Side-chain replacements in a minibinder against a taro lectin

The target is the bulb-type lectin domain of mannose-specific lectin 2 from Colocasia esculenta.

Target sequence: DNLLFSGQVLYGDGRLTAKNHQLVMQGDCNLVLYGGKYGWQSNTHGNGEHCFLRLNHKGELIIKDDDFRTIWSSSSSSKQGDYVLILQDDGFAVIYGPAIWETSSKRS

Starting binder sequence: MRRIRGSEVLALNRELFRRLDGRPEAEIVELVLPDGTEVPVVVIVYPGDTPTVRVYLALERIL

Folding the sequences together gives this model.
Amino acid sequence: DNLLFSGQVLYGDGRLTAKNHQLVMQGDCNLVLYGGKYGWQSNTHGNGEHCFLRLNHKGELIIKDDDFRTIWSSSSSSKQGDYVLILQDDGFAVIYGPAIWETSSKRS
Amino acid sequence: MRRIRGSEVLALNRELFRRLDGRPEAEIVELVLPDGTEVPVVVIVYPGDTPTVRVYLALERIL
């Protein structure tokens, strides 16, 4: 699974996977991108307990601890809406949104 | 990058749906608006009882 939708979380070594790439929200509170030549990490190991990664409804990707203190942020933000984080086959992790159209799913 | 009109989203949906194996599928395309403006978007098909298609604007790369 290579998608994280707004409102969803990763924690406890939860990960996105695309080809040989993995983006892992590690139990040590570090967010690490594995598998490519470039390697990336949030560099937040040990900075909090029971940390989780969440994509919010303003398009910001945030790590918080179990006191909901912000440990790390992508520092990206836009208008309220639905967003998706995609780990792509080329190894980039990219936030798309807001959603501008969808098929209707609601019975009226 | 593939260019599609809004009316072609359903055809792209069928193509992506055929590739589903129980998880969402995404394709990055240029959406061509009626006035000819091209907007980069991602189209995502969600599996389920009634498959859902969403179109998201390109925002920015973060990693």

Every structure described here, and every gain, loss or lack of change, is a computed estimate rather than a measurement.

The first round applies p.Ile44Trp to the starting binder, and the calculation disfavors it. A much bulkier side chain enters the second strand, but neither version has a reliable placement on the target, so contacts cannot explain the result. The start remains the reference, meaning the best design so far.

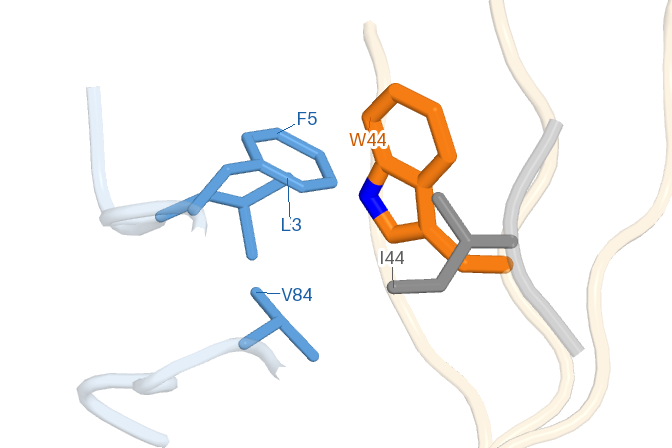
Replacement p.Ile44Trp near target Leu3, Phe5 and Val84, with the old side chain gray, the new one orange and target residues blue. Each close-up shows one of several predicted models, with close polar atoms joined by dashes; the text goes by what most predictions agree on, which may be fewer bonds.

Next, p.Tyr56Phe is about neutral. It removes a hydroxyl from an aromatic ring in the binder's third strand. The binding mode is uncertain with either residue, and the reference stays.

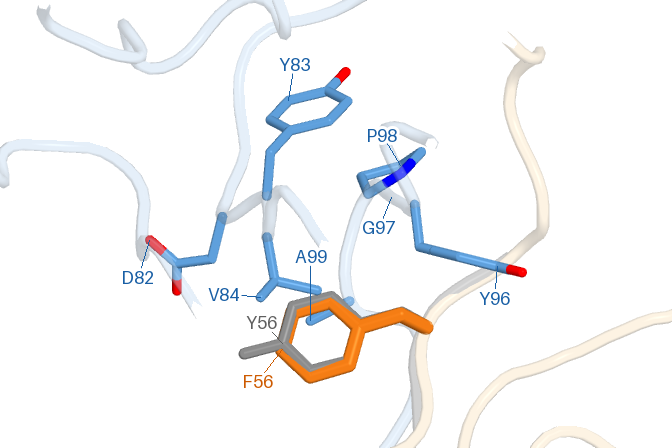
Replacement p.Tyr56Phe with target Asp82, Tyr83, Val84 and Tyr96.

With p.Thr52His, the calculation again finds little difference. An imidazole replaces a small, branched side chain in the third strand without settling how the binder docks, so threonine is kept.

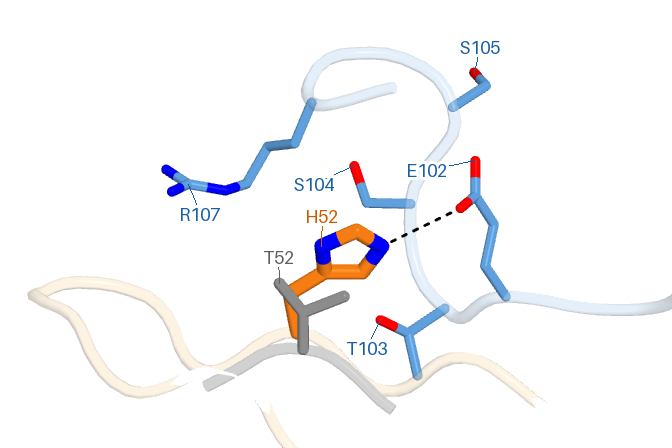
Replacement p.Thr52His beside target Glu102, Thr103, Ser104 and Ser105.

The replacement p.Arg23Tyr is neither favored nor disfavored. Exchanging a positive charge for an aromatic ring in this binder loop leaves the complex poorly defined, and the change is dropped.

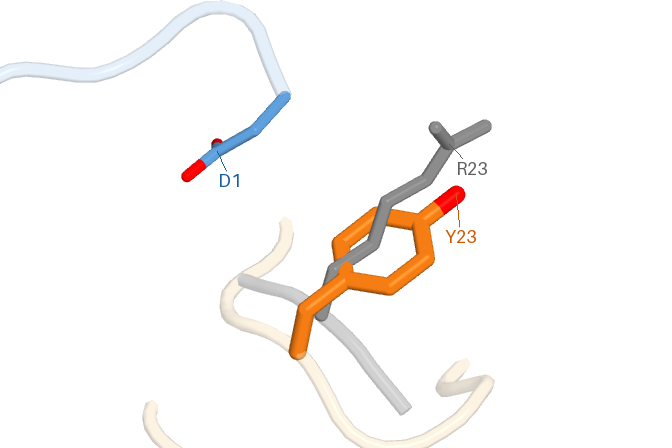
Replacement p.Arg23Tyr near target Asp1.

Round five combines p.Tyr46Glu + p.Leu57Pro + p.Leu59His and is favored by the calculation. The binder now takes up a defined position. Its Glu46, in the second strand, rests against target Phe5. Its Pro57, in the third, touches target Gly97 and Ile100 and shares a backbone hydrogen bond with Gly97.

In the fourth strand, binder His59 lies against target Gly59, Ser76, Tyr83, Ile95 and Tyr96. Its side chain hydrogen bonds to the backbone of target Gly59 and Ser76, which leucine cannot do, while its main chain pairs with target Ile95. This is a plausible source of the gain, although the round cannot divide the credit. All three replacements enter the reference.

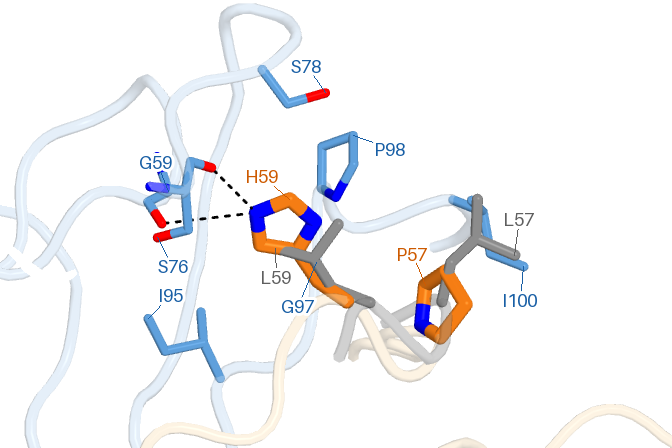
Replacements p.Leu57Pro + p.Leu59His with target Gly59, Ser76, Ile95, Gly97 and Ile100.

The set p.Glu46Leu + p.Ala58Leu + p.Glu60Leu comes out level with the new reference. Binder position 46 still meets target Phe5, and loop position 58 still meets target Tyr96. Position 60 keeps its contact with target Ser76 and its backbone bond to Ile95, and adds packing against Ile95. Elsewhere, binder Ile28, Arg61 and Ile62 lose touch with target Tyr96, Val94 and Leu61, respectively. The added hydrophobic surface brings no net predicted benefit and is not retained.

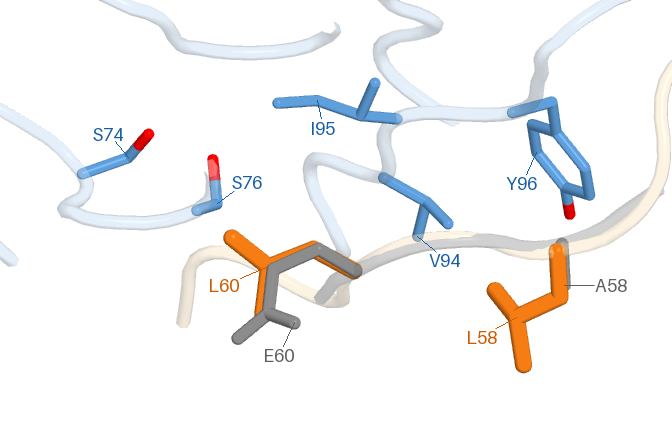
Replacements p.Ala58Leu + p.Glu60Leu with target Ser76, Val94, Ile95 and Tyr96.

Restoring a starting residue with p.Pro57Leu makes little difference to the calculation. Leucine keeps the contact with target Ile100 and the backbone bond to Gly97, and trades packing against Gly97 for a backbone bond to Pro98. Binder Leu10 and Leu63 reach target Trp101 and Leu23, while binder Glu46 and Thr52 part from target Phe5 and Ser104. Proline stays in the reference, but it appears unnecessary for the earlier gain.

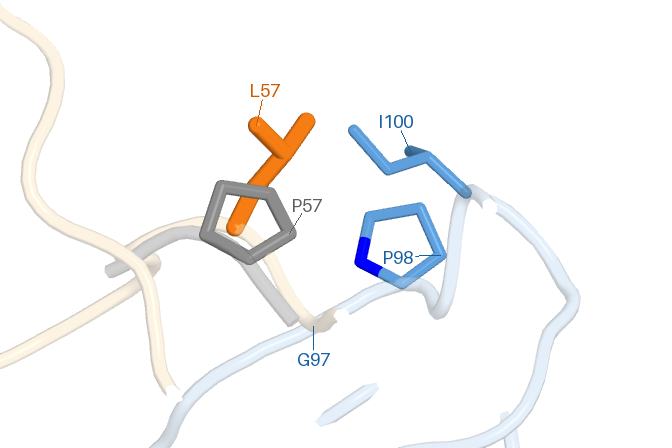
Replacement p.Pro57Leu beside target Gly97, Pro98 and Ile100.

In round eight, p.His59Asp is strongly disfavored. Where histidine bonds to the backbone of target Gly59 and Ser76 and nestles against Tyr83 and Tyr96, the aspartate variant has no dependable docking at all. Aspartate is shorter, negatively charged and normally unable to donate a side-chain hydrogen bond, so it probably replaces neither the bonding nor the packing. Histidine is kept.

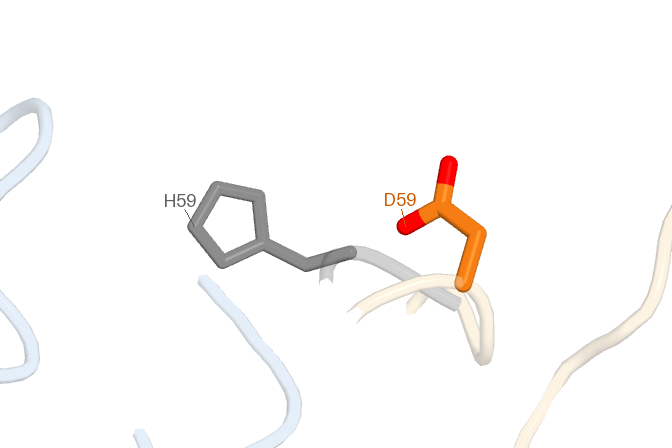
Replacement p.His59Asp, with the old binder laid onto the new pose and no target residue near enough to draw.

For p.Val53Gln, the calculation also returns a large loss. In the binder's third strand, valine touches target Trp101 and Thr103, and its backbone hydrogen bonds to Thr103. With glutamine, the complex is no longer well defined. A polar amide may be a poor partner for the indole of target Trp101, and the reference is unchanged.

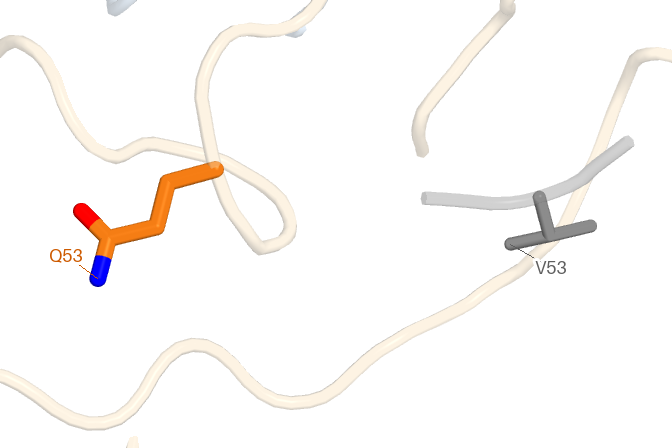
Replacement p.Val53Gln, with the old binder superimposed on the new pose and no target residue within drawing range.

The next replacement, p.Val42Ala, is favored and is carried forward. Valine in the binder's second strand contacts target Ile86 and Tyr96, whereas alanine contacts only Tyr96. A lost contact does not itself explain an improvement. One possibility is that the smaller side chain lets the neighboring surfaces settle together more comfortably.

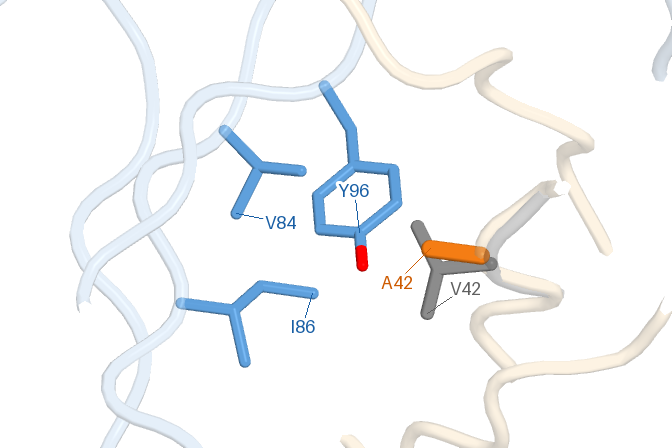
Replacement p.Val42Ala with target Val84, Ile86 and Tyr96.

Against this reference, p.Val53Lys is heavily disfavored by the calculation. Valine leans on target Trp101 and pairs through its backbone with Thr103, but the lysine variant cannot be placed with confidence. Together with the glutamine result, this suggests that the site resists a polar or charged tip. Lysine is not adopted.

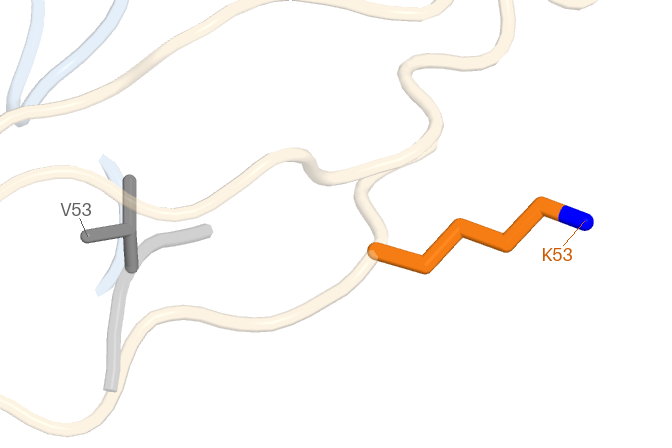
Replacement p.Val53Lys, with the old binder overlaid on the new pose and no target residue close enough to show.

Round twelve, p.Ala58Trp, is effectively neutral. Alanine in this binder loop touches target Tyr96, and tryptophan extends to Val94 as well. Binder Leu10 gains contact with target Trp101, and binder Asp49 and Pro51 engage target Lys106, while binder Ala26 leaves target Leu3. There seems to be room for bulk here but little reward for it, so alanine stays.

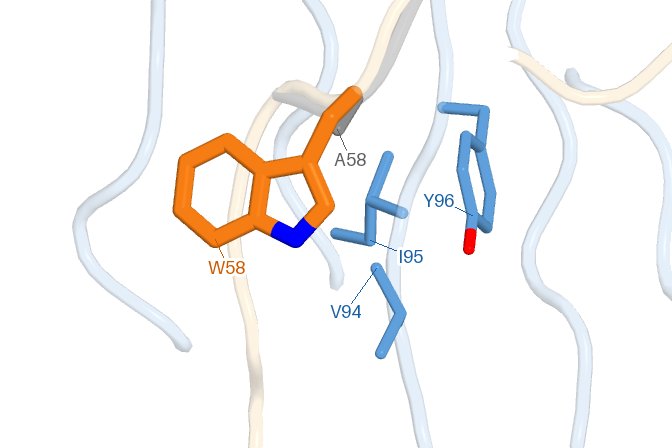
Replacement p.Ala58Trp beside target Val94, Ile95 and Tyr96.

The combination p.Ile28Thr + p.Arg54Ile + p.Val55Thr is disfavored by a wide margin and is set aside. In the reference, Ile28 of the binder's first strand lies against target Gln88 and Tyr96. In the third strand, binder Arg54 forms salt bridges with target Asp82 and Glu102, and binder Val55 both packs and pairs backbones with target Ile100 and Trp101. The variant has no reliable binding mode. Removing the positive charge or making the hydrophobic positions more polar could be responsible, but their effects cannot be separated.

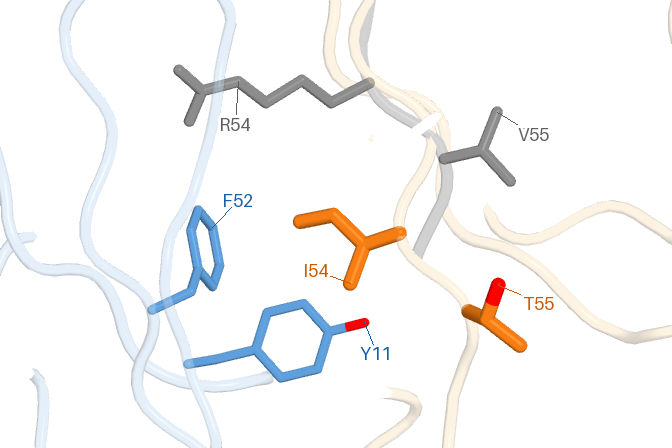
Replacements p.Arg54Ile + p.Val55Thr with target Tyr11 and Phe52, the old binder laid onto the new pose.

The calculation treats p.Arg54Lys as roughly equivalent to the reference. Lysine preserves the salt bridges to target Asp82 and Glu102, suggesting that either long, positive side chain suits this acidic patch. Binder Ile28 picks up target Ile86, while binder Val9 and Ile62 lose target Trp101 and Leu61. Arginine is retained.

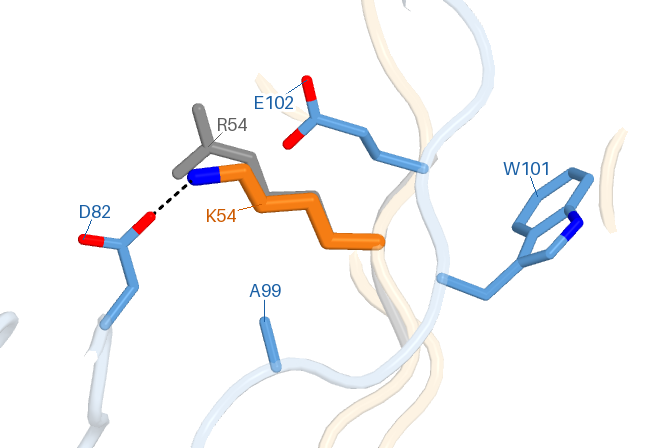
Replacement p.Arg54Lys with target Asp82, Ala99, Trp101 and Glu102.

In round fifteen, p.Val53Met is favored by the calculation and becomes part of the reference. Like valine, methionine contacts target Trp101 and pairs backbones with Thr103, although a further hydrogen bond to Thr103 disappears. The contacts alone do not account for the gain. A flexible, nonpolar thioether may fit the indole more closely. Since glutamine and lysine are also long and flexible, polarity is a likelier reason than length for their poor results.

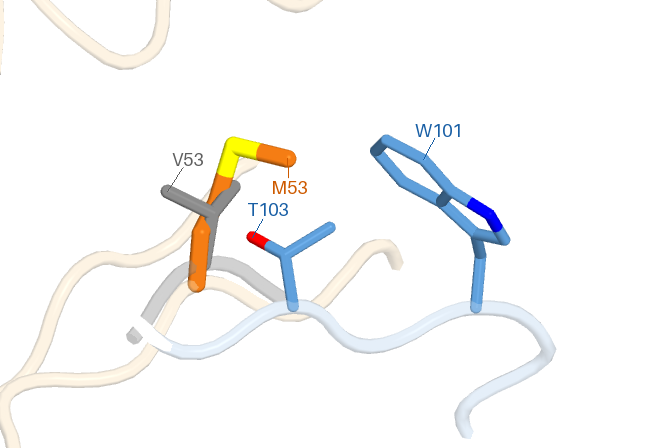
Replacement p.Val53Met beside target Trp101 and Thr103.

With p.Tyr56Trp, the estimate hardly moves. Binder Tyr56 already covers target Asp82, Tyr83, Val84, Tyr96, Gly97 and Ala99, and tryptophan adds Phe5. Binder Ile28 gains target Ile86, and binder Thr50 gains target Ser104 and Ser105. However, binder Val9 loses target Trp101, and binder Arg54 loses its salt bridge to target Glu102. These shifts may offset one another, and tyrosine stays.

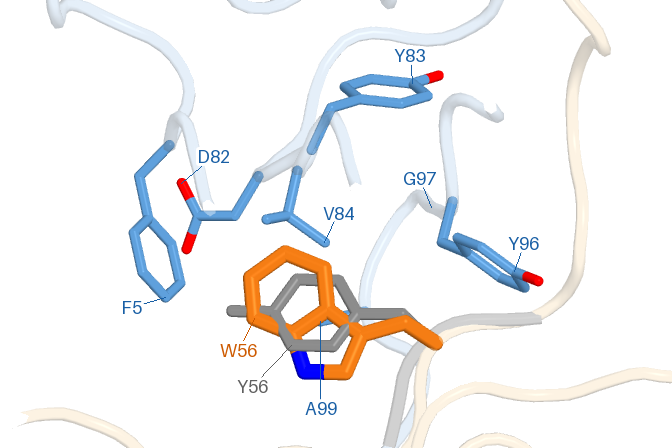
Replacement p.Tyr56Trp with target Phe5, Asp82, Tyr83, Val84 and Tyr96.

The replacement p.Ile4Val is probably disfavored and is not kept. Neither side chain in this binder loop makes a persistent contact with the target. Elsewhere, binder Thr50 gains target Ser104 and Ser105, and binder Val9 loses target Trp101. Any penalty is presumably indirect, and the contacts offer no clear explanation.

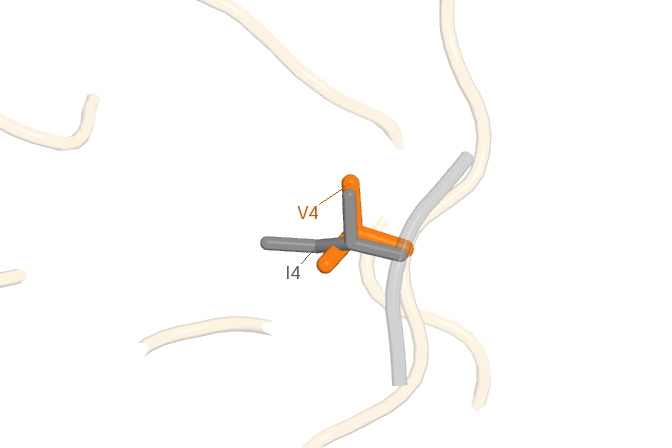
Replacement p.Ile4Val, with no target residue near enough to draw.

The best design overall carries p.Val42Ala + p.Tyr46Glu + p.Val53Met + p.Leu57Pro + p.Leu59His. The calculation strongly favors it over the start, and its interface is predicted with moderate confidence.

Final binder sequence: MRRIRGSEVLALNRELFRRLDGRPEAEIVELVLPDGTEVPVAVIVEPGDTPTMRVYPAHERIL

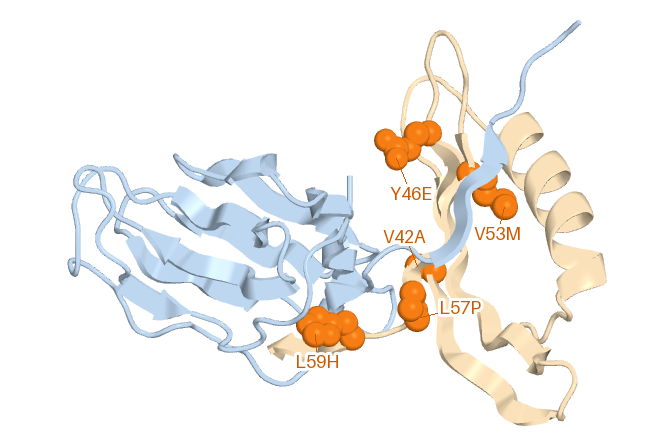
The whole final complex, with the target pale blue, the binder pale orange and side chains that differ from the start as orange spheres.

The predictions favor a binder whose third and fourth strands form backbone hydrogen bonds along the target stretch from Ala93 to Ser105. The clearest side-chain preferences are nonpolar methionine at binder position 53, against target Trp101, and histidine at 59, where it can both pack and bond to the target backbone. Arginine or lysine at binder position 54 complements target Asp82 and Glu102, and tyrosine or tryptophan at 56 covers the patch around target Tyr83 and Tyr96. Small alanine is preferred to valine at binder position 42. Hydrophobic binder residues Ile28, Val55, Ile62 and Leu63 also support the modelled interface, though none is tested alone.

The predictions argue against glutamine or lysine at binder position 53, aspartate at 59, and removing the charge at 54 while making 28 and 55 polar. Extra bulk at binder positions 56 and 58 is tolerated, but brings no expected gain in binding.